Scientist: The target is an NB-ARC domain-containing protein, with this sequence: MTQLVTFVLDFSRTDIPVEMIKMLANMPDAVEILLRRFDVLDKLPGSTLFPQCLRQLDLFANVIKEDPMPIVEKLPCLVVLSLSGYQGRTMSCSAQGFPRLQRLDLSMFYTEEWIIETGALPRLSHLGLHWFRNMRKLPDGLVQLPSLKELVLKDPLISEDDITCKDLRGKGCKVTYTKYMLSGGFF

The starting binder is: MSESEKKAEEILEEVKKMVKLDNPKIKVEVEESKTDDAILIKYTFYLKDGDIDIILILAFLVN

Colleague: Every structure and every effect on binding we discuss is a computational prediction, not a measurement.

Scientist: The first round is D53W in the binder. Does this variant outperform the starting sequence at binding?

Colleague: No, it is predicted to underperform by a wide margin. D53, on the binder's third strand, makes backbone hydrogen bonds with target S12 and a salt bridge with target R13. Tryptophan leaves the model with no reliable bound arrangement. It removes the charge and adds a large ring, which may be hard to fit here. The starting design remains the parent sequence, the best so far and the basis for the next replacement.

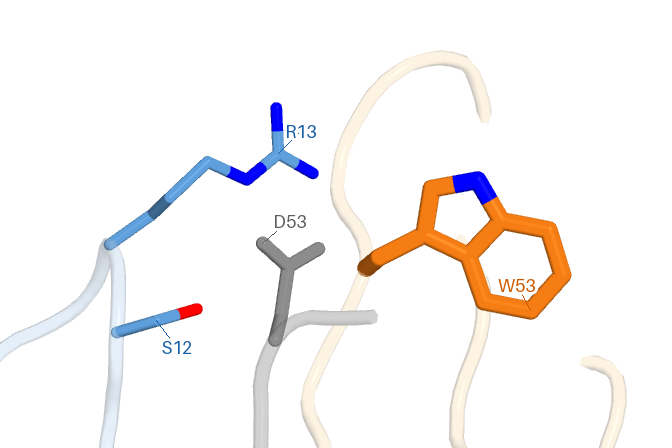
D53W is laid onto the parent's pose near target S12 and R13, with the old side chain gray, the new one orange and target residues blue. Only one of the repeated predictions is pictured each time, with dashes for its possible hydrogen bonds; a bond that most other predictions lack is treated as absent in the text.

Scientist: Estimate whether A59V+L61K improves, impairs or maintains binding.

Colleague: It likely maintains it, so the parent sequence stays. Both positions lie on the third strand and keep their modelled backbone hydrogen bonds, 59 with target V5 and T6, and 61 with target Q3. Valine adds contact with V5, and lysine rests against V5 as leucine does, while binder E3 loses touch with target T2. The backbone pairing apparently accommodates both new side chains.

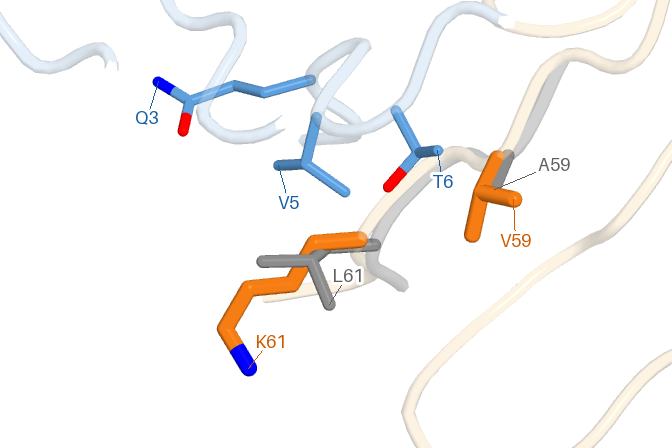
A59V+L61K is shown with target Q3, V5 and T6.

Scientist: How does D51E+L58Y affect the thermodynamic favourability of binding?

Colleague: It goes down in the prediction. In the parent sequence, loop residue D51 forms a salt bridge with target R13, and L58 on the third strand nestles against target L4 and F7. The variant cannot be placed with confidence. Glutamate keeps the charge but lengthens its reach, and tyrosine brings bulk and a hydroxyl to a nonpolar patch. Either could be responsible.

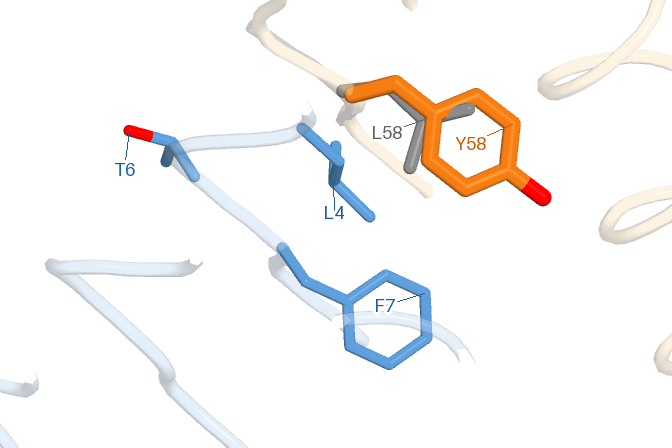
L58Y is shown beside target L4, T6 and F7.

Scientist: Would K7Y+L61Y make the binder hold the target any differently?

Colleague: Yes, it is expected to bind far more weakly. K7, on the binder's first helix, only grazes target L4, whereas L61 pairs with the backbone of target Q3 and leans on V5. With both tyrosines, no convincing complex emerges. The rings may be awkward to accommodate, but this round cannot separate their effects.

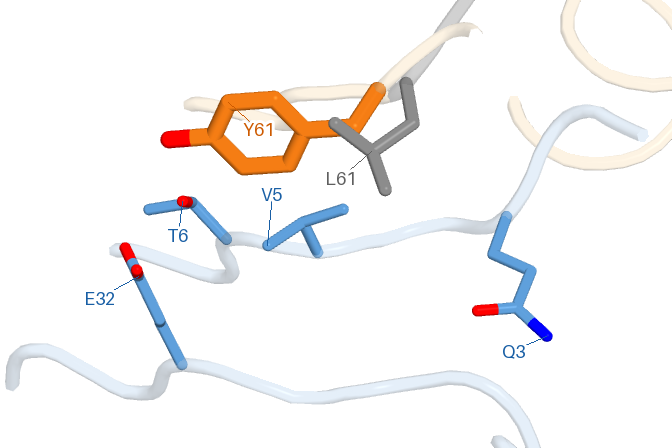
L61Y appears with target Q3, V5, T6 and E32.

Scientist: Does V19F outperform the parent sequence?

Colleague: Yes, it is predicted to bind better, and it becomes the parent sequence. Valine on the first helix touches target F11 and P17. Phenylalanine keeps both and also reaches target L9, T14, M20 and F38, suggesting that it fills this largely hydrophobic patch more fully. The gain comes even though binder I52 and D53 each lose a backbone hydrogen bond to target S12, and D53 stops resting on target R13.

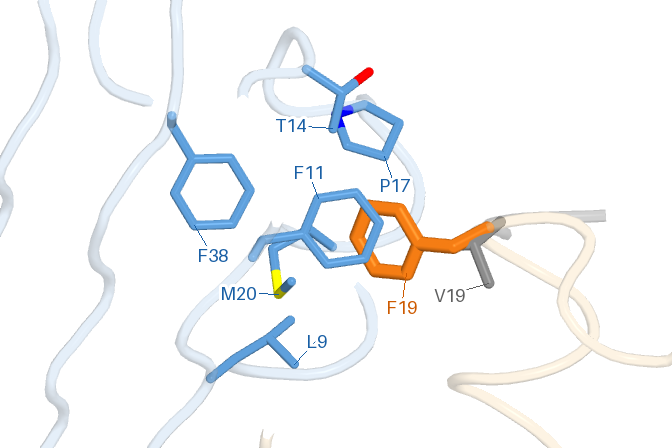
V19F is shown among target L9, F11, T14, P17, M20 and F38.

Scientist: What is your estimate for F19Q: improved, impaired or maintained binding?

Colleague: Likely impaired, and severely. The parent's ring lies among target L9, F11, P17, M20 and their neighbours, but the glutamine variant has no dependable placement. A polar amide would probably give up its hydrogen bonds to water here and receive little in return. F19 stays.

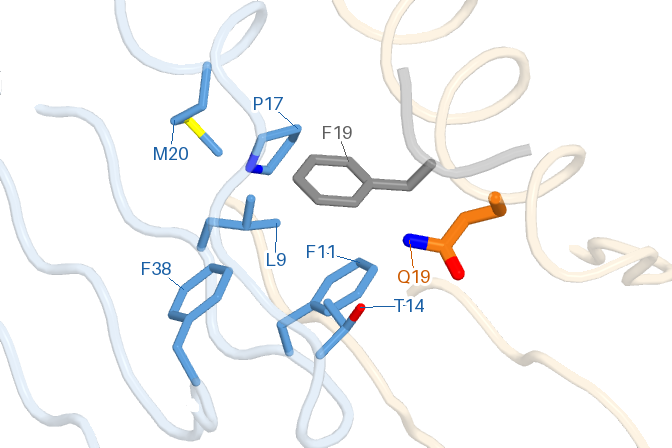
F19Q is laid onto the parent's pose among target L9, F11, T14, P17, M20 and F38.

Scientist: What happens to the favourability of binding with D53M+A59K?

Colleague: The computed favourability goes up, and both replacements enter the parent sequence. With F19 present, binder D53 only brushes target D10, while methionine makes backbone hydrogen bonds with target S12. K59 retains alanine's backbone pairing and contact with target T6, and also lies against V5. Elsewhere, binder E3 gains a hydrogen bond to target T2, and binder D51 settles against target R13, although the helix loses contacts from M18 to target P17 and from F19 to target F38. The strand may be better seated, but neither replacement can take the credit alone.

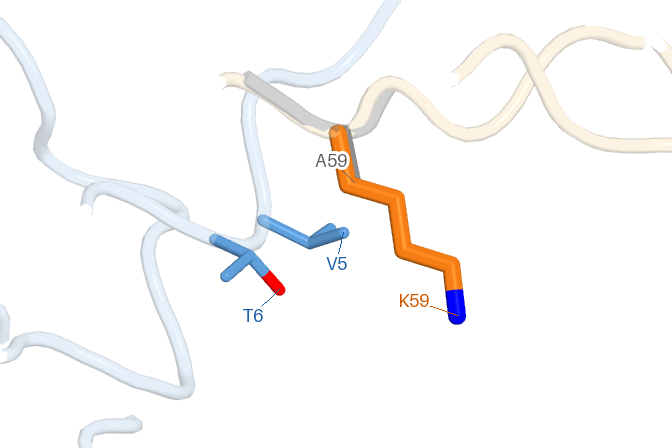
A59K is shown with target V5 and T6.

Scientist: Would L56Q bind any differently from this parent sequence?

Colleague: Yes, much more weakly, according to the prediction. L56 sits midway along the third strand, against target F7 and L9. With glutamine, the model finds no trustworthy way to dock the binder. The two side chains are similar in size, so the likely problem is polarity on a greasy surface.

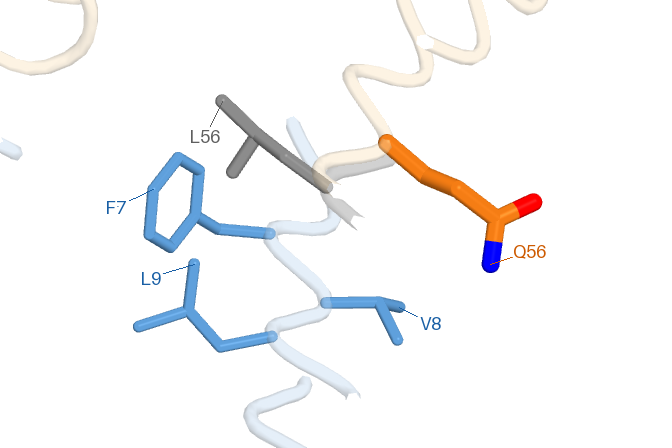
L56Q is shown beside target F7, V8 and L9.

Scientist: Does I52R+I55A beat the parent sequence at binding?

Colleague: No, it is predicted to underperform. Binder I52, in the loop, makes a backbone hydrogen bond to target S12, which arginine hardly reaches. On the strand, alanine preserves the backbone pairing of I55 with target D10. Binder F19 picks up target T14, but binder D51 loses its salt bridge with target R13, and M53 loses its backbone pairing with S12. Arginine might repel R13, or losing either isoleucine might loosen the local structure.

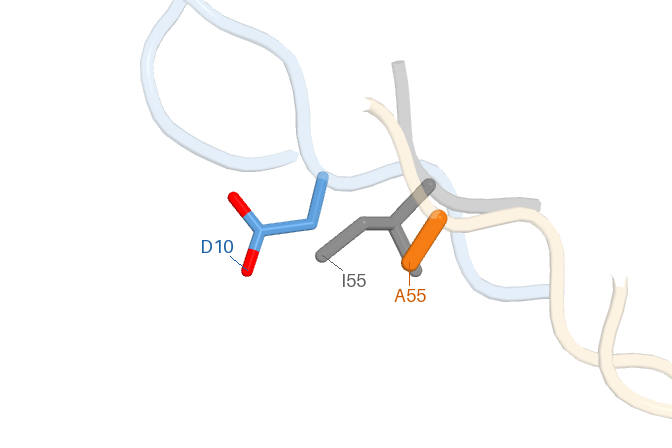
I55A appears with target D10.

Scientist: Estimate the effect of F19I on binding.

Colleague: It likely improves it, and I19 joins the parent sequence. Phenylalanine at this stage touches target L9, F11, I16, P17 and M20, while isoleucine touches only F11 and P17. Binder V15 gains contact with target M20, and binder S4 with target T2, while binder E3, M18 and F60 each give up an interaction. The contacts alone do not explain the gain. Isoleucine may offer more hydrophobic bulk than valine while letting the helix sit more comfortably than a ring does.

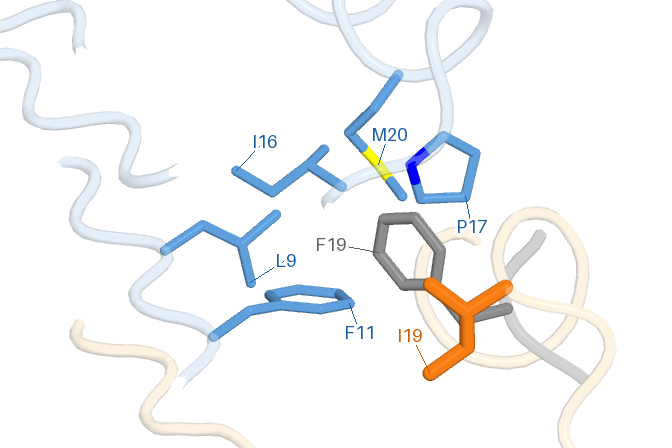
F19I is shown among target L9, F11, I16, P17 and M20.

Scientist: How is the favourability of binding affected by M18F?

Colleague: It is essentially unaffected in the model. M18, on the first helix, lies against target M20 and M23. Phenylalanine keeps both and adds target E19. Either nonpolar side chain seems able to cover this part of the target's helix, and the parent sequence keeps methionine.

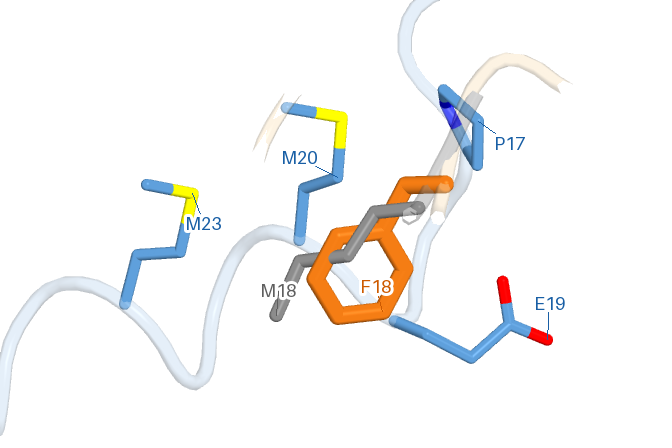
M18F is shown with target P17, E19, M20 and M23.

Scientist: Would M53I change how strongly the binder binds?

Colleague: No, predicted binding is about the same, so M53 stays. Isoleucine keeps the backbone hydrogen bonds with target S12 and adds contact with R13, while binder V15 loses target M20 and M23. These changes may offset one another.

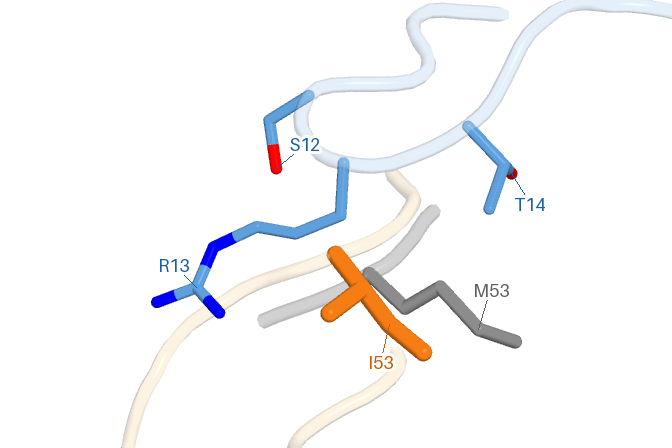
M53I appears beside target S12, R13 and T14.

Scientist: Does E3N outperform the parent sequence?

Colleague: No, they are predicted to perform alike. E3, near the start of the binder's first helix, only skims target M1 and T2 in this parent, and asparagine makes no lasting contact. This side chain seems to contribute little, and the replacement is not kept.

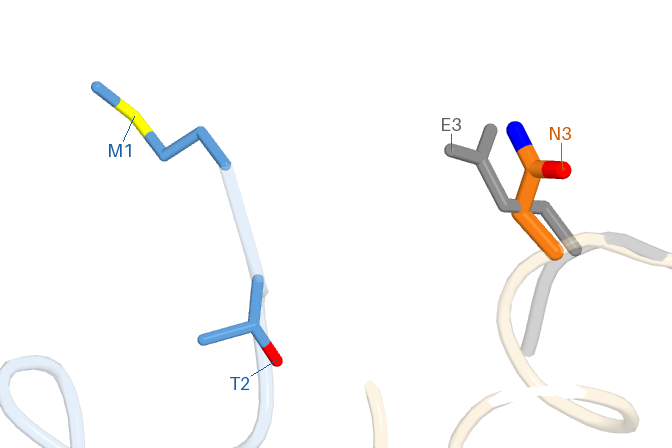
E3N is shown near target M1 and T2.

Scientist: Would you expect I54D+K59I to improve, impair or maintain binding?

Colleague: It likely impairs it greatly. On the third strand, I54 rests against target F11, and K59 against target V5 and T6. The variant yields no credible bound structure. A charged aspartate facing F11 is the more natural suspect, since valine, a close relative of isoleucine, is tolerated at 59 in an earlier pair. Still, neither replacement is tested alone.

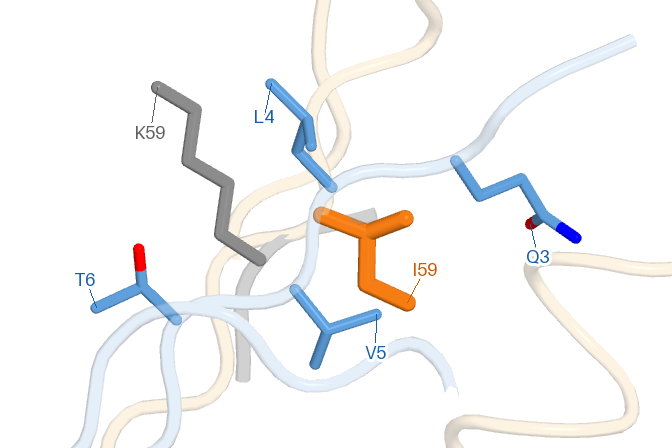
K59I is shown with target Q3, L4, V5 and T6.

Scientist: What does M53S do to the favourability of binding?

Colleague: The predicted favourability goes down. Serine keeps methionine's backbone hydrogen bonds with target S12 and adds another hydrogen bond to that residue. Binder E3 and I11 gain contacts too, but binder S4, V15 and D51 stop resting against target T2, M23 and R13, respectively. The cause is unclear from this mixed picture, though a new hydrogen bond often earns little when water can supply the same thing.

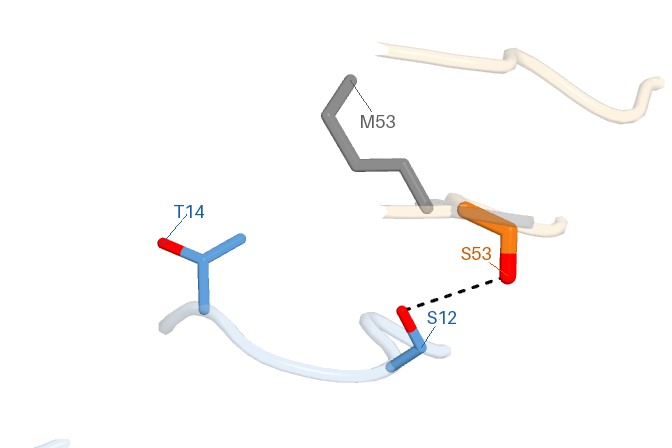
M53S appears with target S12 and T14.

Scientist: Would M18I+M53D bind any differently from the parent sequence?

Colleague: Yes, it is expected to bind more strongly, and both replacements carry forward. On the helix, I18 keeps methionine's contacts with target M20 and M23 and extends to P17 and E19. Aspartate, back at 53, keeps the backbone bonds with target S12 and adds a salt bridge with R13. Binder I11 gains target L4, while binder V15 loses target M23. Closer packing and charge pairing are both plausible contributors. The result also cautions against crediting methionine for the earlier gain from D53M+A59K.

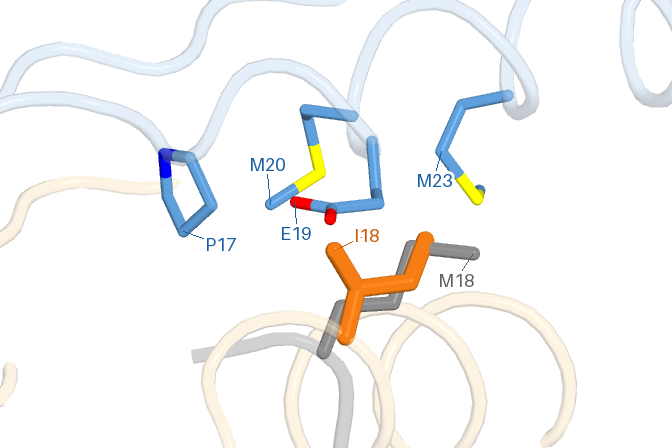
M18I is shown among target P17, E19, M20 and M23.

Scientist: Does K7A+L61F do better than that parent sequence?

Colleague: No, its computed binding is weaker. Binder position 7 has no persistent target contact as either lysine or alanine. F61, like leucine, pairs with the backbone of target Q3 and touches V5. The contacts do not account for the decline.

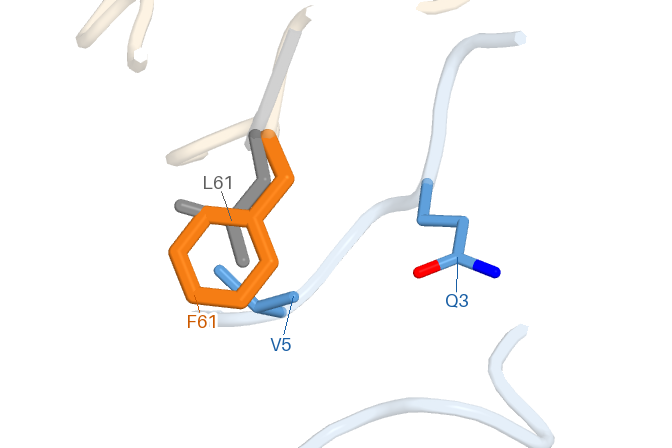
L61F is shown beside target Q3 and V5.

Scientist: Estimate whether I19A+L58Y improves, impairs or maintains binding.

Colleague: It likely impairs it by a large margin, so the parent sequence stands. Binder I19 sits against target F11 and P17, whereas alanine merely grazes M20. Binder L58 contacts target L4 and F7, whereas tyrosine lies against V5 instead. Both the helix and the strand thus lose hydrophobic contacts, which probably explains the drop, though the share of each is unknown.

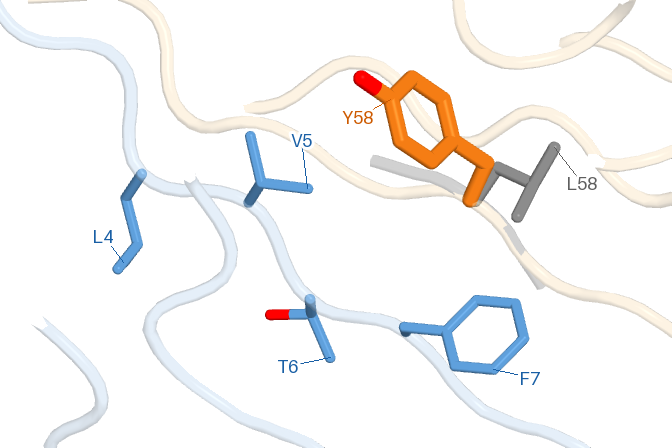
L58Y appears with target L4, V5, T6 and F7.

Scientist: Which design comes out best overall?

Colleague: It is the one from the M18I+M53D round. It differs from the start by M18I+V19I+A59K, with position 53 back at aspartate. It is predicted to bind far better than the start, and its interface is modelled with confidence.

Its sequence is: MSESEKKAEEILEEVKKIIKLDNPKIKVEVEESKTDDAILIKYTFYLKDGDIDIILILKFLVN

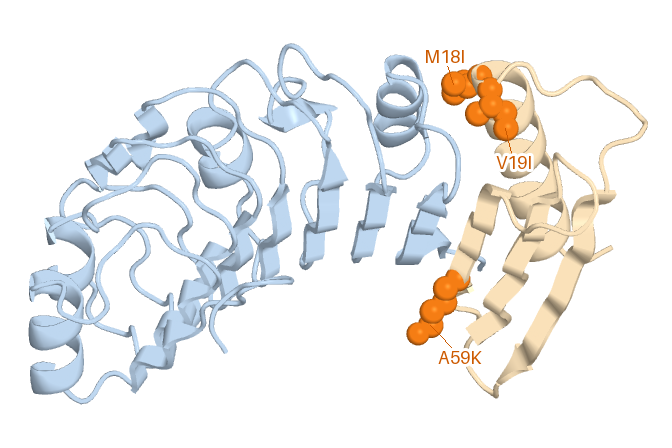
The whole final complex shows the target in pale blue and the binder in pale orange, with side chains that differ from the start as orange spheres.

Scientist: What does this target want from a binder?

Colleague: The predictions favour a strand that pairs with the target's backbone from Q3 to S12, through binder positions 53, 55, 57, 59 and 61. Between these, the hydrophobic side chains of binder I54, L56, L58 and F60 cover target F11, L9, F7 and L4. Position 59 accepts alanine, valine or lysine in the combinations tried. At one end of the strand, the best design offers two aspartates, D51 and D53, to target R13, although methionine and isoleucine also serve at 53.

On the helix, they favour nonpolar side chains, with I19 against target F11 and P17, and I18 against target P17, E19, M20 and M23. Fit seems to matter more than reach, since isoleucine at 19 outranks phenylalanine while touching less of the target.

They argue against glutamine at binder positions 19 and 56, and against tryptophan or serine at 53. Aspartate at 54, alanine at 19, tyrosine at 58, aromatic rings at 61 and I52R+I55A also warrant caution, though that evidence comes only from paired replacements.